Tuning a minibinder against the molybdopterin synthase catalytic subunit

We start with an 81-residue minibinder that lays a sheet of strands against the catalytic subunit of molybdopterin synthase from Gammaproteobacteria. Every structure and binding effect here is computed, not measured.

Target: MMSTRINCQVQHDDFDVAAVYQTLQQTPLCGAVVLFVGLVRQQFDGQLQALELEHYPQMTEKAMRKIAQEACERFDIHALEVIHRVGVLAPQDQIVLVGAAAPHRSDAFAAAQFLMDFLKNQVPIWKKVHVLEQGAPQAQWVDIKQSDIQAAARWQFQTT

Starting binder: GISVKASVKWNDAKNSFDVTADITLVKDGVETKSRVKAGYVFYDEDEDISFAPLASAKTNIRLVVKFDKEGKVIEVEVFQD

In silico complex, binder last:
């Protein structure tokens, strides 16, 4: 009996990419593992001090799980790991991990891309940027952008 | 203080709800106004409600508008740091 394993977590603590890889590698009958890790990219001419992420408890987790379940319905995935951090993160810190184990590489790649496209605009994660402006600390929540909706829209034409 | 007026409006062209919030922040006698639009709406089928997260850089406020399937606002939850 084969069942797809889905793990979705929102957490403050960092995650161990190698440990996640090992759990995915052990998935039976899989010939491919794809991992994606999102990082805090230095911005603002080097003045980014931190990226602060906040979720809407329970609803963020539900949204992540719904998207992960849809990926498993669309693609032949045997195990899926989705971990999103919240809290105050420094440049180059890990933000998000998506890992997919599948019999074939095409499904593993597609699932990872599908999840990242939807995580950007279908899962409530607020972002606050902490920057130095002329040496003074400033912090602002980022407005949610309409342009991220375009990335998710390409998947709508892949269903009946 | 913070004052929010939410608007939920069905958009036939998108087959979805448009959600906006007009935010007025009064802090230390200074008034700041902001209008923000949600990038998406999440439907929670377990509770049969929808919610839209919004954030305003101008006022440094984030919020969630919750509404029913007819578009009636149930709650506006405001988060202030």

The binder's fifth strand hydrogen-bonds to target Trp126 through the backbone of Leu54. On one side, binder Tyr40, Phe42 and Phe51 cover a patch that includes target Tyr56, Met59 and Pro124. On the other, binder Asn60, Arg62 and Asp81 gather around target Trp141. Each mutant is built on the best design so far, called the reference, and compared with it.

Problem: In what direction, if any, would V30K+F51D+I61T move predicted binding?

Solution: Downward. Binder position 51 still lies against target Tyr56 and Met59, but now offers a carboxylate in place of an aromatic ring, plausibly a poor trade on a greasy patch. Positions 30 and 61 make little or no contact, though their effects cannot be separated out.

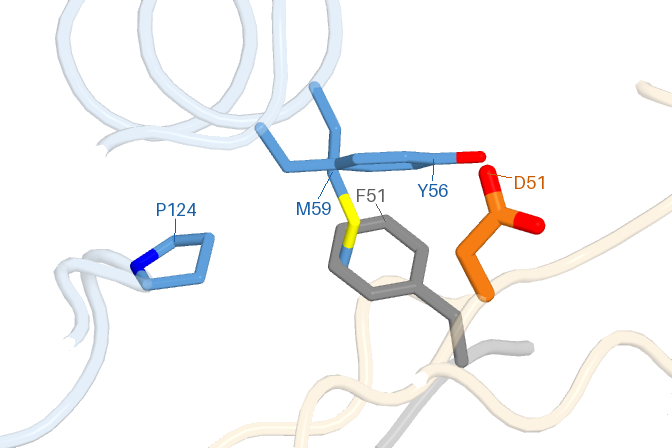
F51D beside target Tyr56, Met59 and Pro124, with the old side chain gray, the new one orange and target residues blue. Dashes in these pictures mark polar contacts in a single prediction; the text goes by what most predictions agree on, which may be fewer bonds.

Problem: Is predicted binding preserved, improved, or reduced following F51L+R62E+V64M?

Solution: Sharply reduced, and the model cannot place the binder reliably. In the reference, binder Arg62 rests on target Glu54, Trp126 and Trp141, and binder Val64 on Tyr56 and Trp126. An acid facing Glu54 may be repelled, but that is only an inference.

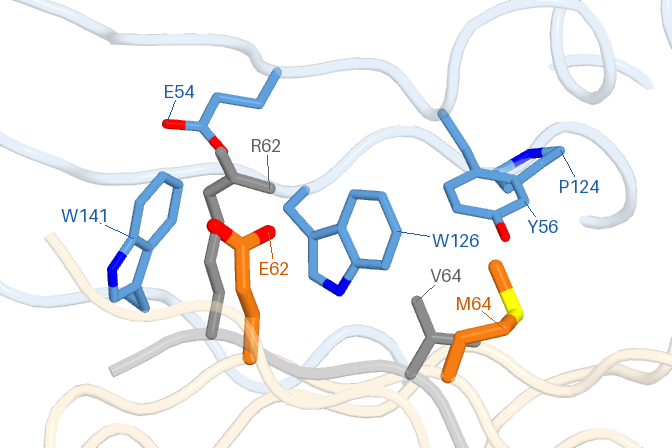
R62E and V64M with target Glu54, Tyr56, Trp126 and Trp141.

Problem: Would you expect K37E+S56A+E77W to loosen the binder's hold?

Solution: Yes, the modelled hold loosens greatly. Binder Glu77 hydrogen-bonds to target Tyr56, whereas tryptophan only leans on it, and binder Val64 loses touch with that tyrosine. The bulky ring may disturb this corner. Binder positions 37 and 56 had only glancing contacts to lose.

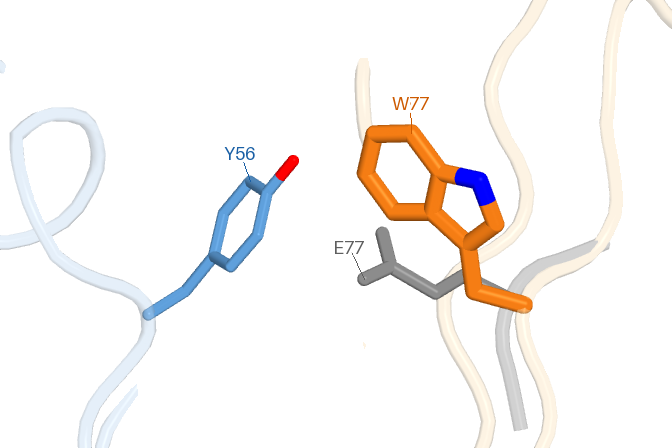
E77W next to target Tyr56.

Problem: How does N60H+L63Y+V64I bind compared with the reference?

Solution: More weakly, by prediction. Binder Asn60 hydrogen-bonds to the backbone of target Ala139 and Trp141, while histidine merely brushes them. Ile64 keeps the contacts of valine and position 63 stays peripheral, so the missing amide is the likeliest cause.

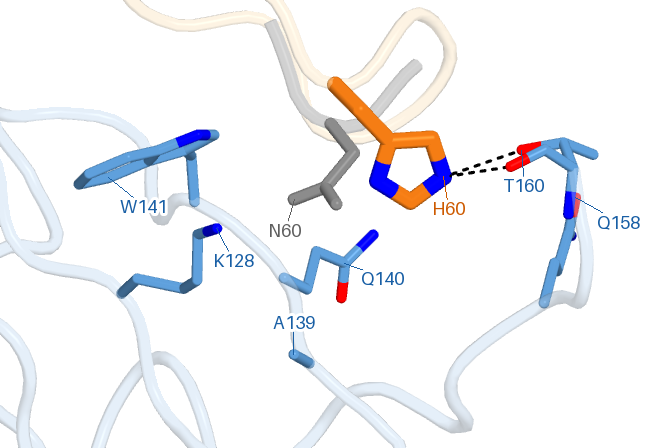
N60H near target Ala139, Gln140 and Trp141.

Problem: Say we engineer P53M into the binder. Gain, loss, or no real change in predicted binding?

Solution: Gain, and this mutant becomes the reference. Methionine keeps proline's contacts with target Pro124, Trp126 and Ile144 and also reaches Ile125. A longer, flexible nonpolar chain probably fills this hydrophobic site better. Nearby, binder Tyr40 shifts its hydrogen bond from the backbone of target Val123 to that of Gln122.

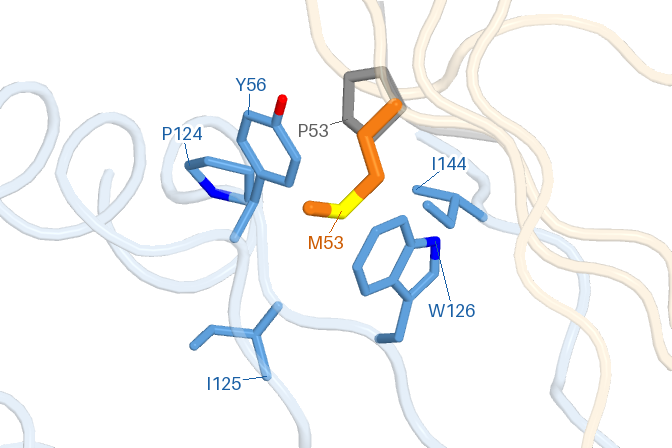
P53M among target Pro124, Ile125, Trp126 and Ile144.

Problem: Which way, if any, would F17Y+A38S+Y40H move predicted binding?

Solution: Upward, and all three substitutions carry forward. Binder Ser38 makes a backbone hydrogen bond to target Gln146, where alanine had no steady contact. His40 stays against target Gln122 but gives up tyrosine's hydrogen bond and its packing on Met59 and Pro124. Position 17 is off the interface, and the contacts do not clearly explain the gain.

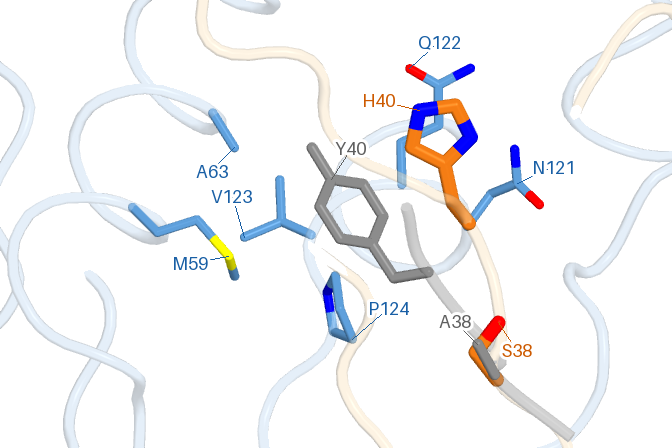
Y40H and A38S with target Met59, Gln122, Val123 and Pro124.

Problem: Does G39Q+F51L+R62K preserve, improve, or reduce predicted binding?

Solution: It reduces it, despite new contacts. Binder Gln39 hydrogen-bonds to the backbone of target Val142, and binder Lys62 forms a salt bridge with Glu54 while staying on both tryptophans. Leu51 still touches target Tyr56 and Met59. Perhaps arginine's flat guanidinium suits the tryptophans better, but the contacts leave the loss unexplained.

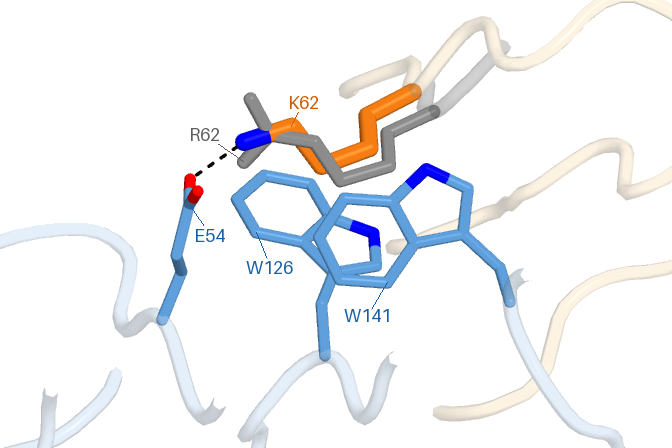
R62K with target Glu54, Trp126 and Trp141.

Problem: Would you expect K5D+F51H+L63Q to loosen the hold?

Solution: No, it is predicted to tighten, and this is the new reference. Binder His51 keeps a ring on target Met59 but lets go of Tyr56, while positions 5 and 63 make little or no contact. Elsewhere, binder Ser38 adds hydrogen bonds to the backbone of target Lys145 and Gln146, and binder Lys14 reaches Ile149. The salt bridges from binder Asp44 and Asp46 to target Lys62 disappear, suggesting they are dispensable.

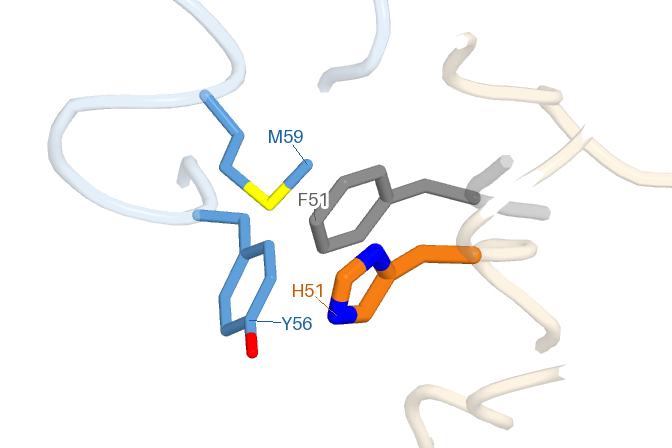
F51H beside target Tyr56 and Met59.

Problem: How does L54F+I61T+E70K bind relative to the reference?

Solution: More tightly in the model, so all three are kept. Binder Phe54 makes the same backbone bond to target Trp126 as leucine did, Thr61 only grazes Trp141, and Lys70 is away from the target. Binder Asp81 even loses its salt bridge to target Lys128. The contacts offer no reason for the gain.

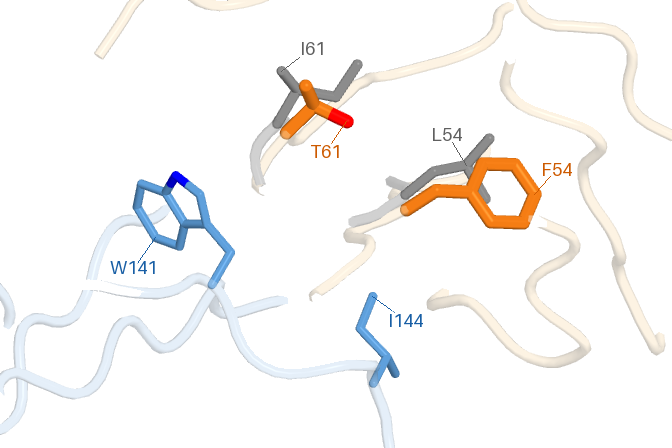
L54F and I61T near target Trp141 and Ile144.

Problem: Say we introduce S38T+A55R+R62K. Gain, loss, or no real change?

Solution: A large predicted loss, with no trustworthy bound structure. Binder Ala55 sits close to target Trp126 and the stretch from Trp141 to Ile144, where arginine may not fit. The substitutions also alter binder Ser38, which rests on target Lys145, and remove Arg62, so the blame may be shared.

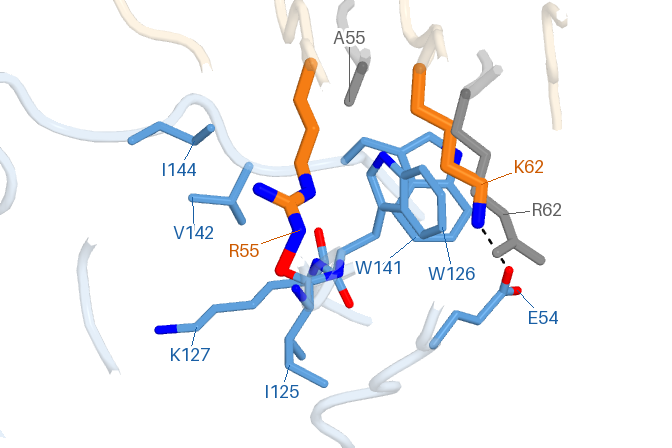
A55R and R62K with target Glu54, Trp126, Trp141, Val142 and Ile144.

Problem: In what direction, if any, would S38A+H40E+F54L move predicted binding?

Solution: Steeply downward. In the current reference, binder His40 hydrogen-bonds to the backbone of target Gln122 and Val123 and also lies against Pro124 and Ile144. Glutamate retains only packing on Gln122, perhaps because it cannot donate hydrogen bonds to backbone carbonyls. Ala38 loses target Lys145, while Leu54 keeps the backbone bond to Trp126.

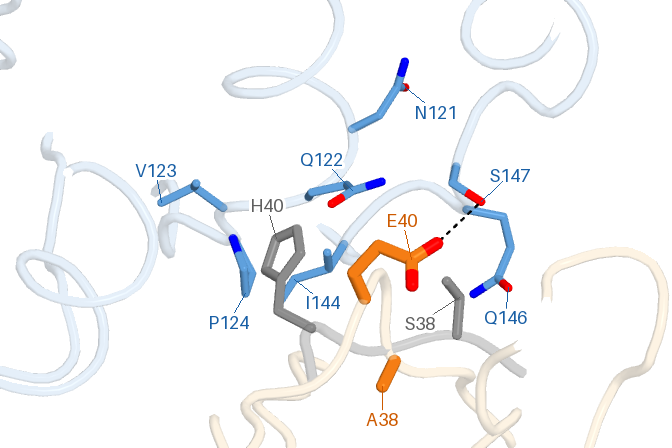
H40E and S38A with target Gln122, Val123, Pro124 and Ile144.

Problem: Is predicted binding preserved, improved, or reduced following G39A+E47M+A55V?

Solution: Greatly reduced, and no dependable pose emerges. Binder Gly39 and Ala55 both skim target Ile144, and Glu47 just reaches target Lys66. Even a branched valine may crowd position 55, though losing glycine's flexibility in the loop could matter too.

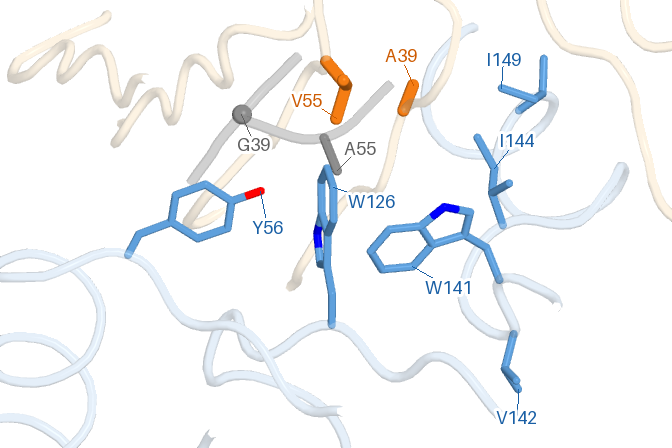
A55V and G39A near target Trp126, Trp141, Val142 and Ile144.

Problem: Would you expect E45Q+A55W+R62Q to loosen the hold?

Solution: Yes, drastically by prediction, leaving the binding mode uncertain. Binder Glu45 has only a marginal contact with target Lys62. More likely causes are tryptophan's bulk in the narrow space at position 55 and the loss of arginine's reach and charge at binder position 62.

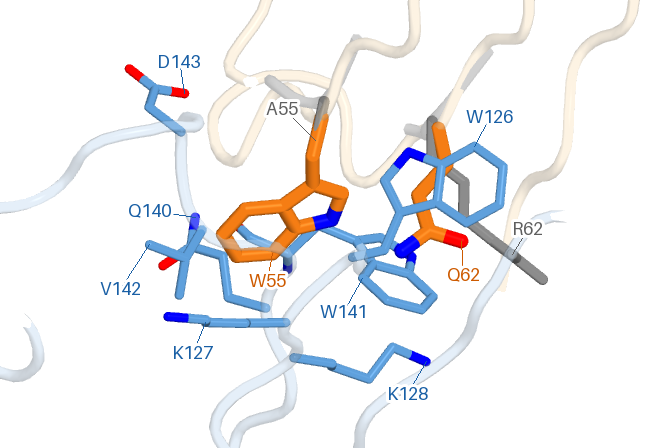
R62Q and A55W, laid onto the earlier design's pose, with target Trp126, Trp141, Val142 and Asp143.

Problem: How does F42N+E45H+R62Y bind compared with the reference?

Solution: Far more weakly in the model, which finds no convincing placement. Binder Phe42 covers target Tyr56, Met59 and Pro124, a surface that a small polar asparagine would probably leave exposed. Arg62 is also replaced, so neither change can be singled out.

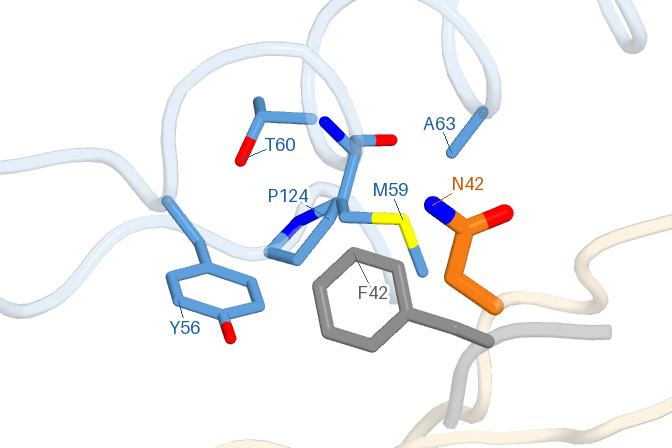
F42N, laid onto the earlier design's pose, with target Tyr56, Met59 and Pro124.

Problem: Say we engineer in F42W+N60S+V64M. Gain, loss, or no real change?

Solution: A large predicted loss. Binder Trp42 keeps target Met59 but trades Tyr56 and Pro124 for Lys62 and Ala63. Ser60, possibly too short, drops asparagine's hydrogen bonds to the target backbone. Met64 adds a contact with target Met59 and the binder's salt bridges to target Lys62 and Lys128 return, but these do not compensate.

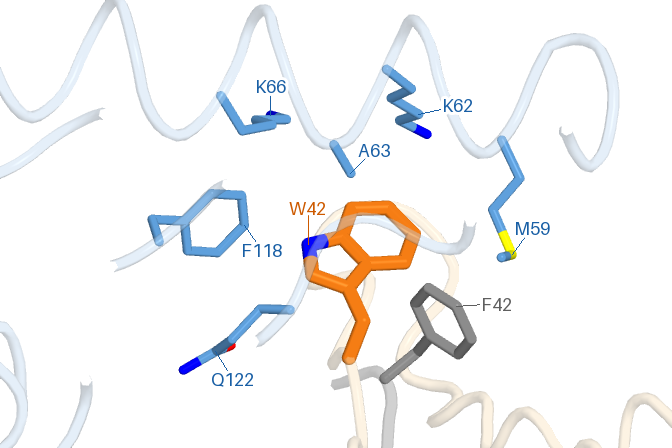
F42W, with the old binder laid onto the new pose, beside target Met59, Lys62 and Ala63.

The best design overall is the reference reached with L54F+I61T+E70K, which also carries P53M, F17Y+A38S+Y40H and K5D+F51H+L63Q. It is predicted to bind far better than the start, with a confidently modelled interface.

Final binder: GISVDASVKWNDAKNSYDVTADITLVKDGVETKSRVKSGHVFYDEDEDISHAMFASAKTNTRQVVKFDKKGKVIEVEVFQD

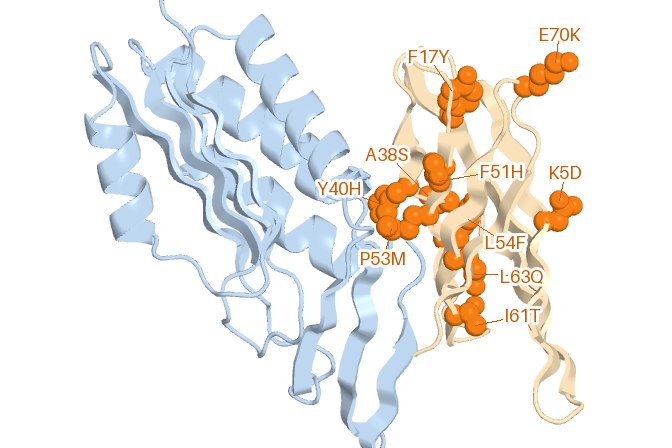
The final complex, with the target pale blue, the binder pale orange and side chains that differ from the start as orange spheres.

The predictions favor a binder that holds its backbone against target Trp126 and fills the neighboring hydrophobic site with methionine at position 53, the only substitution tested alone. The other preferences are inferred from grouped changes. They point to phenylalanine at binder position 42 and a ring such as histidine at 51 over target Met59, histidine at 40 against Gln122 through Pro124, and serine at 38 beside Lys145. Binder Asn60 suits the target backbone around Trp141, Arg62 suits the two tryptophans and Glu54, and Val64 and Glu77 suit Tyr56.

The predictions disfavor anything larger than alanine at binder position 55, acids at 40 or 51, and tryptophan at 42 or 77. Every mutant that replaces Asn60 or Arg62 also fares worse. Salt bridges to target Lys62 and Lys128 appear optional, and are not worth pursuing at the expense of close packing and hydrogen bonds to the target's backbone.